Biochemist: The target is a Rieske domain-containing protein from Mucilaginibacter.

Target sequence: MAWYKVADAANLSTSFLMKVTAGGKQLCLVKADEKLYAVSATCPHAGADLSKGRCEEGKLVCPFHRYKYNLSTGRGDLGQNDFIRTYAVEQRDDGIYVEIKSFFENFRNRF

Starting antibody Fv, with heavy (HC) and light (LC) chains each numbered sequentially: VH: EVQLVESGGGLVQPGRSLRLSCAASGFTSLGGRMHWVRQVPGKGLEWVSGISSDSSKIGYVKSVKGRFTISRDNAKNSLYLQMNSLRAEDTALYYCVKTILFSGYGHYFHSWGQGTLVTVSS VL: DIQMTQSPSTLSASVGDRVTITCRASQSISGYLAWYQQKPGKAPKFLIYKTSSLYRGTPSRFSGSGDGTEFSLTISSLQPDDFATYYCLENDDIYYTFGQGTKVEIK

Modelled complex:
């Protein structure tokens, strides 16, 4: 497991939705209402860039077809039967860090 | 590394006031929620008050509401607790605490100062 | 107002013992329960967040469990470094409530 710095403290607003890269993965970094999330940047429905969507009351809204995903659990809304991956995220004094599990850990966790 | 240093404690008579200060250093983040937690020596911890990074959310434990006022000055990286109408039961070591925001919406106490002692007695 | 009641208040144990500390909430709470360790003269140390997740650097012999109103901290094999006072902590947005603490001391 490794923690990657994905944002510096000096450039952050109180809320944001942006794409970041950590450990070779593209993620959405979302902060709203003093809540912080990291999720996969790719919408499982049509491959859209979720960072170009919007955040609505704890859900990430895909810019294509308005599919919604719970930012805490990654689960899609009722009837979607899909999910996005969530990642552990930590706001430290110098910036924001995301934990990326190794390929071996990710593969094992799928079983 | 965040360092928190409290000051302003001392011995005071009941009914008097004190103002606690907490100087924070090592801040390069947007800031976090800050809190005062007190502990009577040899006893348990008690949350006293908290304030959000932009001061829009403020809370007090019931026993101090109306008597204590929390505030912060982000330009000076400082937290304050104005303690009015002090009572003997307010005697404690007062810690300055900064939270860490972790995995969604957990604001957890993480960085603590060494504490400043407030003694309220005749 | 939520009250957090820890039991036992004091627990005597030996190195290698399995130790369990409980924390009961006066009403159902969210999964934001945390556990802290405090040694004399020191500030509390963050151990567990979100009821059961180990904070970075917490030894794997620590585990947390529970939901609703009943929560526990378990140390699977007590080590000399584990003799301390333990607190549960619940939060509701900006508000926090500690349990009264459990002192784990050498038998």
């Amino acid at each position: 497991m490794a923690w990657y710095k994905v944002a510096d403290a000096a450039n952050l607003s109180t809320s944001f939705l942006m794409k970041v890269t950590a450990g070779g993965k593209q993620l959405c970094l979302v902060k709203a209402d003093e809540k912080l999330y990291a999720v996969s940047a790719t919408c499982p429905h049509a491959g859209a860039d979720l960072s170009k969507g919007r955040c609505e009351e704890g859900k990430l809204v895909c810019p294509f077809h308005r599919y919604k995903y719970n930012l805490s659990t990654g689960r899609g809304d009722l009837g979607q039967n899909d999910f996005i991956r969530t990642y552990a995220v930590e706001q430290r004094d110098d910036g924001i860090y995301v934990e990326i599990k190794s390929f071996f850990e990710n593969f094992r966790n799928r079983f | 590394e965040v360092q928190l240093v409290e000051s302003g404690g001392g011995l005071v008579q009941p009914g008097r006031s004190l103002r606690l200060s907490c100087a924070a250093s090592g801040f390069t983040s947007l800031g976090g929620r800050m809190h005062w937690v007190r502990q009577v020596p040899g006893k348990g911890l008690e949350w006293v008050s908290g304030i959000s990074s932009d001061s829009s959310k403020i809370g007090y434990v019931k026993s101090v509401k109306g008597r204590f006022t929390i505030s912060r000055d982000n330009a000076k990286n400082s937290l304050y607790l104005q303690m009015n109408s002090l009572r003997a039961e307010d005697t404690a070591l007062y810690y300055c605490v900064k939270t860490i925001l972790f995995s969604g919406y957990g604001h957890y106490f993480h960085s603590w100062g060494q504490g400043t002692l407030v003694t309220v007695s005749s | 107002d939520i009250q957090m009641t820890q039991s036992p208040s004091t627990l005597s144990a030996s190195v290698g013992d399995r130790v369990t500390i409980t924390c009961r909430a006066s009403q159902s709470i969210s999964g934001y329960l945390a556990w802290y360790q405090q040694k004399p003269g020191k500030a509390p140390k963050f151990l567990i967040y979100k009821t059961s997740s180990l904070y970075r650097g917490t030894p794997s012999r620590f585990s947390g469990s529970g939901d609703g109103t009943e929560f526990s901290l378990t140390i699977s094999s007590l080590q000399p470094d584990d003799f301390a006072t333990y607190y549960c902590l619940e939060n509701d947005d900006i508000y926090y409530t500690f349990g009264q603490g459990t002192k784990v001391e050498i038998k």

Structural biologist: All the structures and binding outcomes we discuss come from computation, and none from measurement.

Biochemist: The first design is LC Tyr55→Lys, in CDR-L2, where the tyrosine just grazes target Glu90. What happens?

Structural biologist: It is predicted to be neutral, so the starting antibody remains the parent. Despite its opposite charge, the lysine finds no lasting partner on the target.

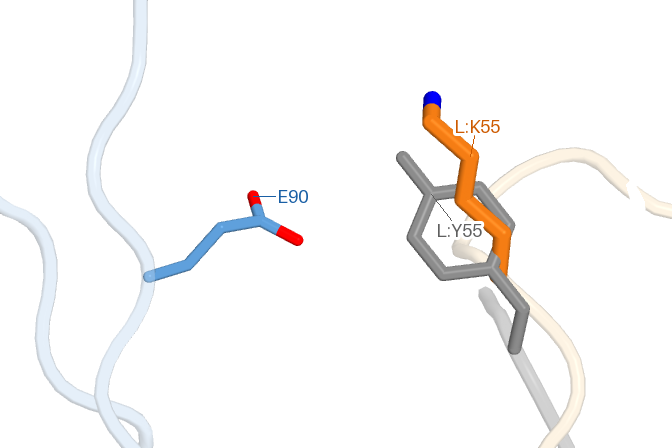
LC Tyr55→Lys near target Glu90, with the old side chain gray, the new one orange and target residues blue. Each close-up shows one of several predicted models, with close polar atoms joined by dashes; some don't hold up in repeat predictions, and the text doesn't count them.

Biochemist: What about HC Leu101→Phe/LC Tyr55→Phe? The leucine, in CDR-H3, lies against target Glu34, Lys35 and Leu36, and shares a backbone hydrogen bond with Gln91.

Structural biologist: The pair is predicted to be deleterious. No reliable binding arrangement emerges. A rigid ring may fit the leucine's space poorly, but neither mutation can be singled out.

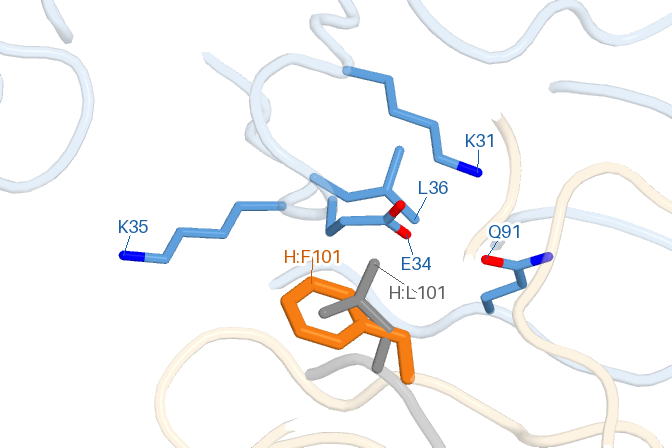
HC Leu101→Phe with target Glu34, Lys35, Leu36 and Gln91.

Biochemist: Next is HC Gly104→Leu/LC Arg56→Glu. The CDR-H3 glycine hydrogen-bonds to target Leu36, backbone to backbone. The CDR-L2 arginine forms a salt bridge with target Glu90 and rests against the like-charged Arg92.

Structural biologist: This is predicted to be deleterious, and the antibody's placement is uncertain. Bulk could disturb the backbone pairing, or the reversed charge could repel target Glu90.

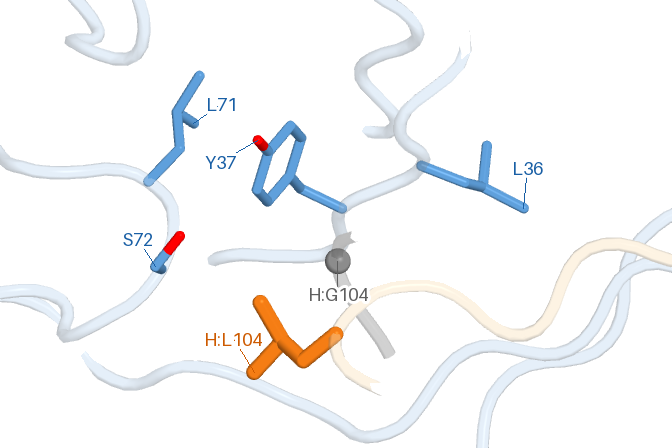
HC Gly104→Leu with target Leu36, Tyr37 and Ser72.

Biochemist: And HC Ser52→Asn/Phe102→Lys? The CDR-H2 serine brushes target Glu34, while the CDR-H3 phenylalanine leans on target Trp3 and Glu90.

Structural biologist: Together they are predicted to be beneficial, and this becomes the parent. HC Asn52 sits against target Glu34 and hydrogen-bonds to it, while HC Ser53 loses its own bond there. HC Lys102 gives up target Trp3 but forms a salt bridge with Glu90, and HC Leu101 loses touch with target Lys35. Both new side chains suit acidic partners, though their shares of the gain are unknown.

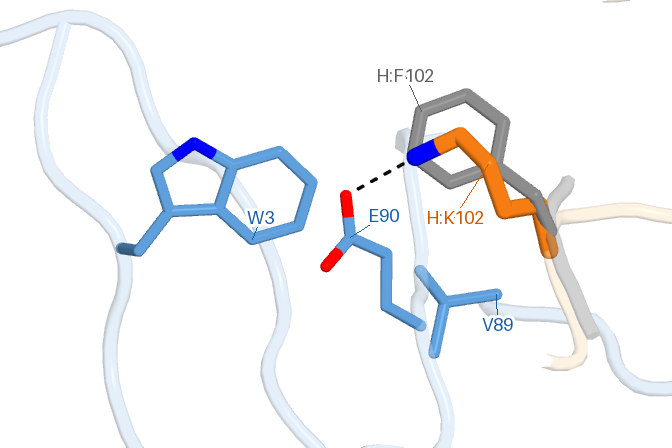
HC Phe102→Lys with target Trp3, Val89 and Glu90.

Biochemist: On that parent, what does LC Tyr55→Glu do? The tyrosine still only skims target Glu90.

Structural biologist: It is predicted to be strongly beneficial and is carried forward. The contacts don't explain why: the glutamate simply sits near target Glu90, a like charge that would ordinarily be unfavorable.

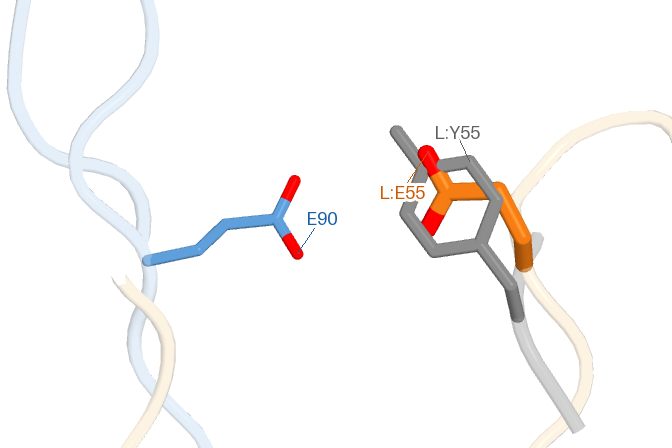
LC Tyr55→Glu near target Glu90.

Biochemist: Now HC Leu101→Ile. In this parent the leucine touches target Leu36 and keeps its backbone bond to Gln91.

Structural biologist: The swap is predicted to be deleterious. The backbone bond survives, but isoleucine lies against target Gln91 instead of Leu36. Branching closer to the backbone probably costs it that hydrophobic contact.

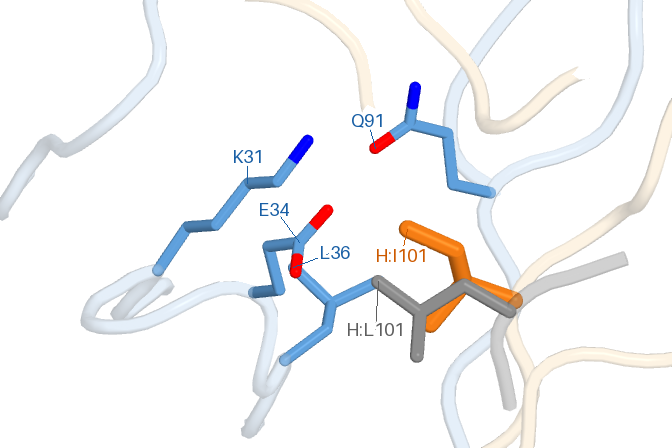
HC Leu101→Ile with target Leu36 and Gln91.

Biochemist: How does HC Gly104→Asn fare, given the glycine's backbone bond to target Leu36?

Structural biologist: It is predicted to be deleterious. Asparagine keeps that bond, meets target Lys35 and Tyr37, and hydrogen-bonds to Ser72. However, neighboring HC Tyr105 loses its contacts with target Glu34 and Lys35. Accommodating a side chain seems to rearrange the loop, so added contacts need not help.

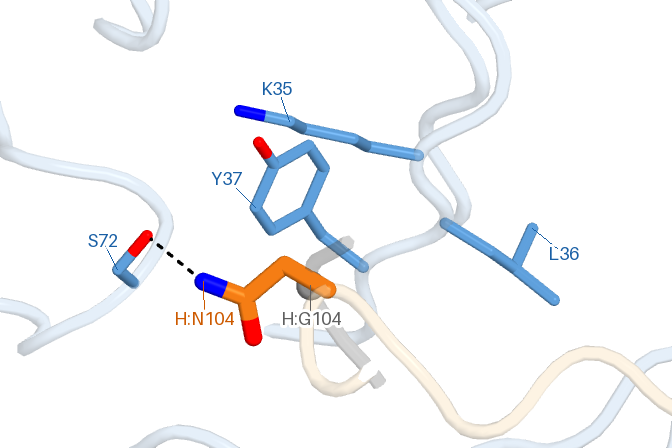
HC Gly104→Asn with target Lys35, Leu36, Tyr37 and Ser72.

Biochemist: Then HC Ser103→Gly, also in CDR-H3. The serine bonds to the backbone of target Val89 through both its own backbone and its hydroxyl.

Structural biologist: That mutation is predicted to be deleterious. The backbone pairing remains, but the hydroxyl's bond is gone, and HC Tyr105 again leaves target Glu34 and Lys35. The serine likely helps hold the loop against this strand, whereas glycine adds flexibility.

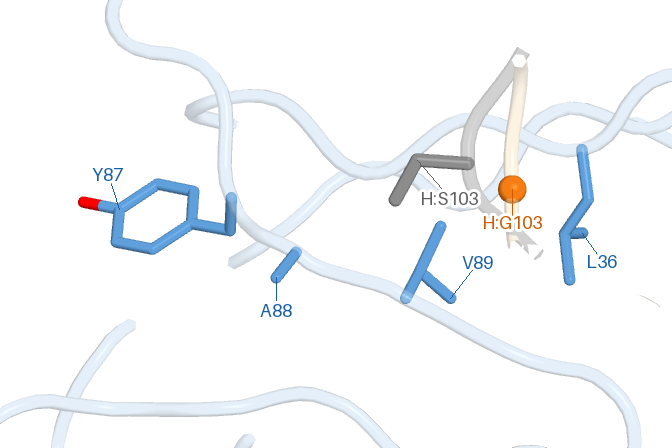
HC Ser103→Gly with target Ala88 and Val89.

Biochemist: What of HC Ser111→Gln, at the end of CDR-H3? The serine has only a glancing contact with target Asp93.

Structural biologist: It is predicted to be neutral, and the parent stays. Glutamine makes no persistent contact with the target, suggesting that this position contributes little.

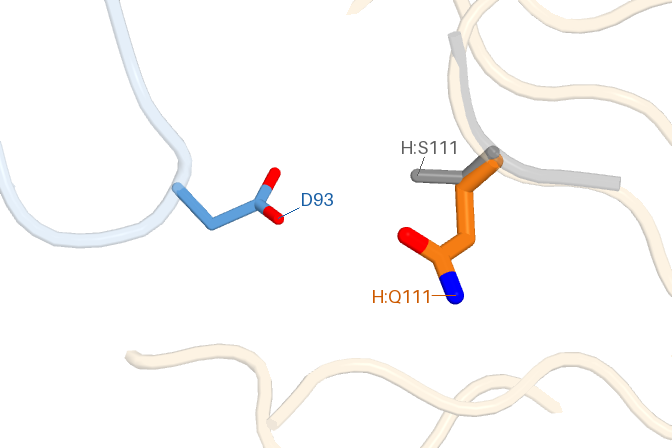
HC Ser111→Gln near target Asp93.

Biochemist: Take HC Leu101→Phe/Ser103→Arg. The leucine engages target Leu36 and Gln91, and the serine bonds to Val89.

Structural biologist: The combination is predicted to be strongly deleterious, with no dependable model of the complex. Larger side chains may crowd a loop that runs close to the target's backbone, but their effects can't be separated.

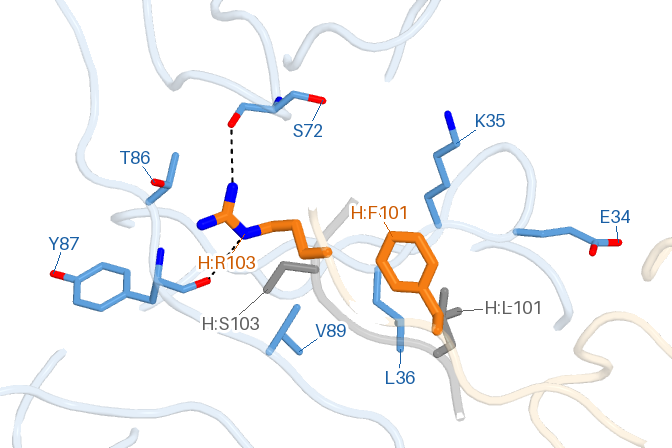
HC Leu101→Phe/Ser103→Arg with target Lys35, Leu36, Tyr87 and Val89.

Biochemist: And HC Gly104→Thr, replacing the glycine that pairs with target Leu36?

Structural biologist: Threonine is predicted to be deleterious. It touches target Lys35 and Tyr37 but loses the backbone bond. The HC Ser103 hydroxyl switches from the backbone of target Val89 to that of Leu36, and HC Tyr105 loses target Glu34 and Lys35. As with asparagine, the loop appears to pay for making room.

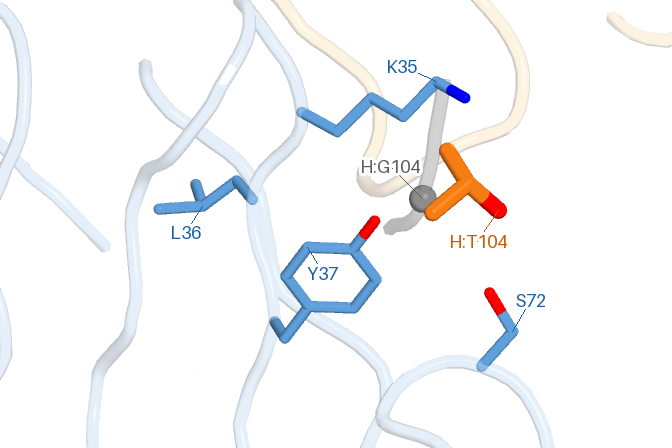
HC Gly104→Thr with target Lys35, Leu36 and Tyr37.

Biochemist: Next comes HC Phe27→Ser/Leu101→Glu. The phenylalanine, in CDR-H1, rests on target Asp93, and the leucine contacts target Leu36 and Gln91.

Structural biologist: This design is predicted to be strongly deleterious. HC Ser27 only brushes target Asp94. HC Glu101 keeps the bond to target Gln91, lies against Lys35 and Leu36, and hydrogen-bonds to the Leu36 backbone, while HC Tyr105 loses target Glu34 and Lys35. Removing the ring, putting a charge in a hydrophobic position, or both could be responsible.

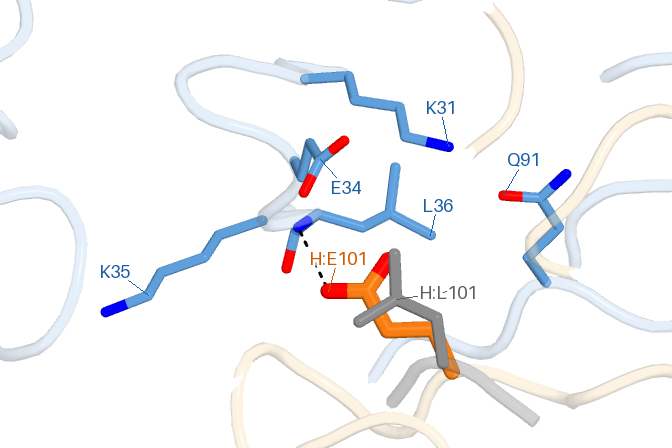
HC Leu101→Glu with target Lys35, Leu36 and Gln91.

Biochemist: What about HC Ser103→Thr, where the serine's backbone and hydroxyl both bond to target Val89?

Structural biologist: It is predicted to be beneficial and gives a new parent. Threonine preserves those hydrogen bonds and also nestles against target Val89. Its extra methyl probably improves the fit while retaining the hydroxyl that glycine lacks.

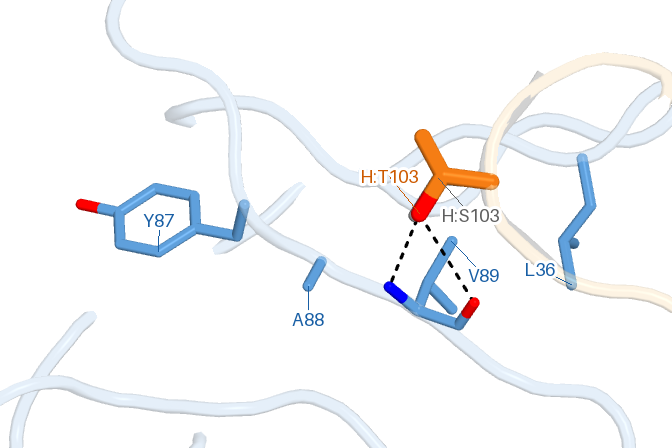
HC Ser103→Thr with target Ala88 and Val89.

Biochemist: Now HC Thr28→Asn/Ile100→Leu. The CDR-H1 threonine lightly touches target Ala9, Ala10, Asp93 and Asp94, and the CDR-H3 isoleucine lies against target Arg92.

Structural biologist: These mutations are predicted to be strongly deleterious together. HC Asn28 has no stable target contact, while HC Leu100 touches target Gln91 as well as Arg92. Elsewhere, the salt bridge from HC Lys98 to target Asp93 disappears, as does HC Tyr105's contact with target Glu34. Those losses may explain the drop, though either mutation could cause them.

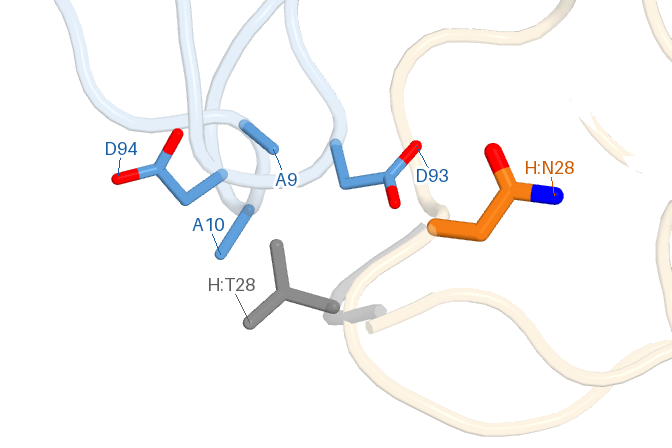
HC Thr28→Asn with target Ala9, Ala10, Asp93 and Asp94.

Biochemist: And HC Ile100→Thr/Gly104→Phe? The isoleucine contacts target Arg92, and the glycine bonds to target Leu36.

Structural biologist: The pair is predicted to be strongly deleterious. The antibody shifts on the target. HC Thr100 hydrogen-bonds to the backbone of target Gln91, and HC Phe104 meets target Tyr37 and Ser72, but both original contacts go. Target Glu34 loses its bond to HC Asn52 and its contact with HC Tyr105, and now has the like-charged LC Asp93 nearby. Crowding by the ring would fit the other HC Gly104 results, but the threonine may contribute too.

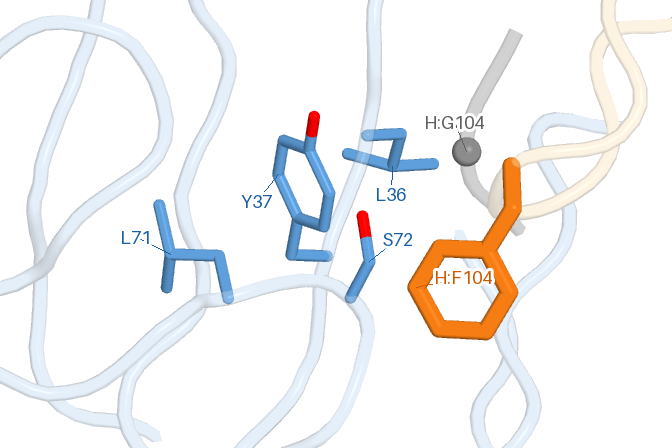
HC Gly104→Phe with target Leu36, Tyr37 and Ser72.

Biochemist: Which design comes out best overall?

Structural biologist: The one carrying HC Ser52→Asn/Phe102→Lys/Ser103→Thr and LC Tyr55→Glu. It is predicted to be a large improvement on the start, with a confidently modelled interface.

Its sequence is: VH: EVQLVESGGGLVQPGRSLRLSCAASGFTSLGGRMHWVRQVPGKGLEWVSGINSDSSKIGYVKSVKGRFTISRDNAKNSLYLQMNSLRAEDTALYYCVKTILKTGYGHYFHSWGQGTLVTVSS VL: DIQMTQSPSTLSASVGDRVTITCRASQSISGYLAWYQQKPGKAPKFLIYKTSSLERGTPSRFSGSGDGTEFSLTISSLQPDDFATYYCLENDDIYYTFGQGTKVEIK

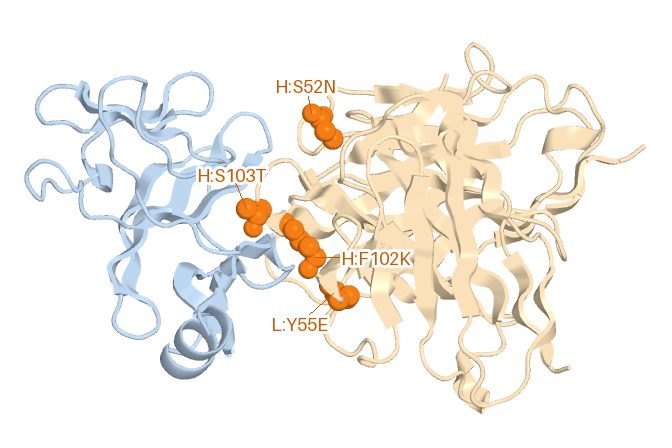
The whole final complex, with the target pale blue, the antibody pale orange and side chains that differ from the start as orange spheres.

Biochemist: So what does this target want from a binder?

Structural biologist: The predictions favor a CDR-H3 that bonds to the target's strands through its backbone: HC Leu101 to Gln91, HC Thr103 to Val89 and HC Gly104 to Leu36. They prefer leucine at HC 101, a small hydroxyl-bearing side chain at HC 103, especially threonine, and glycine at HC 104.

Around that core, the favored design meets the target's acids with positive or hydrogen-bonding side chains. Target Glu34 has HC Arg33, Asn52, Lys57 and His107, target Glu90 has HC Lys102 and LC Arg56, and target Asp93 has HC Lys98. Glutamate is favored at LC 55, for reasons that remain unclear.

The predictions argue against adding a side chain at HC 104, removing the hydroxyl at HC 103 or pulling HC Tyr105 away from target Glu34 and Lys35. Bulkier residues at HC 101 and 103, and replacements for HC Phe27, Thr28 or Ile100, also look risky, though that evidence comes only from paired mutations.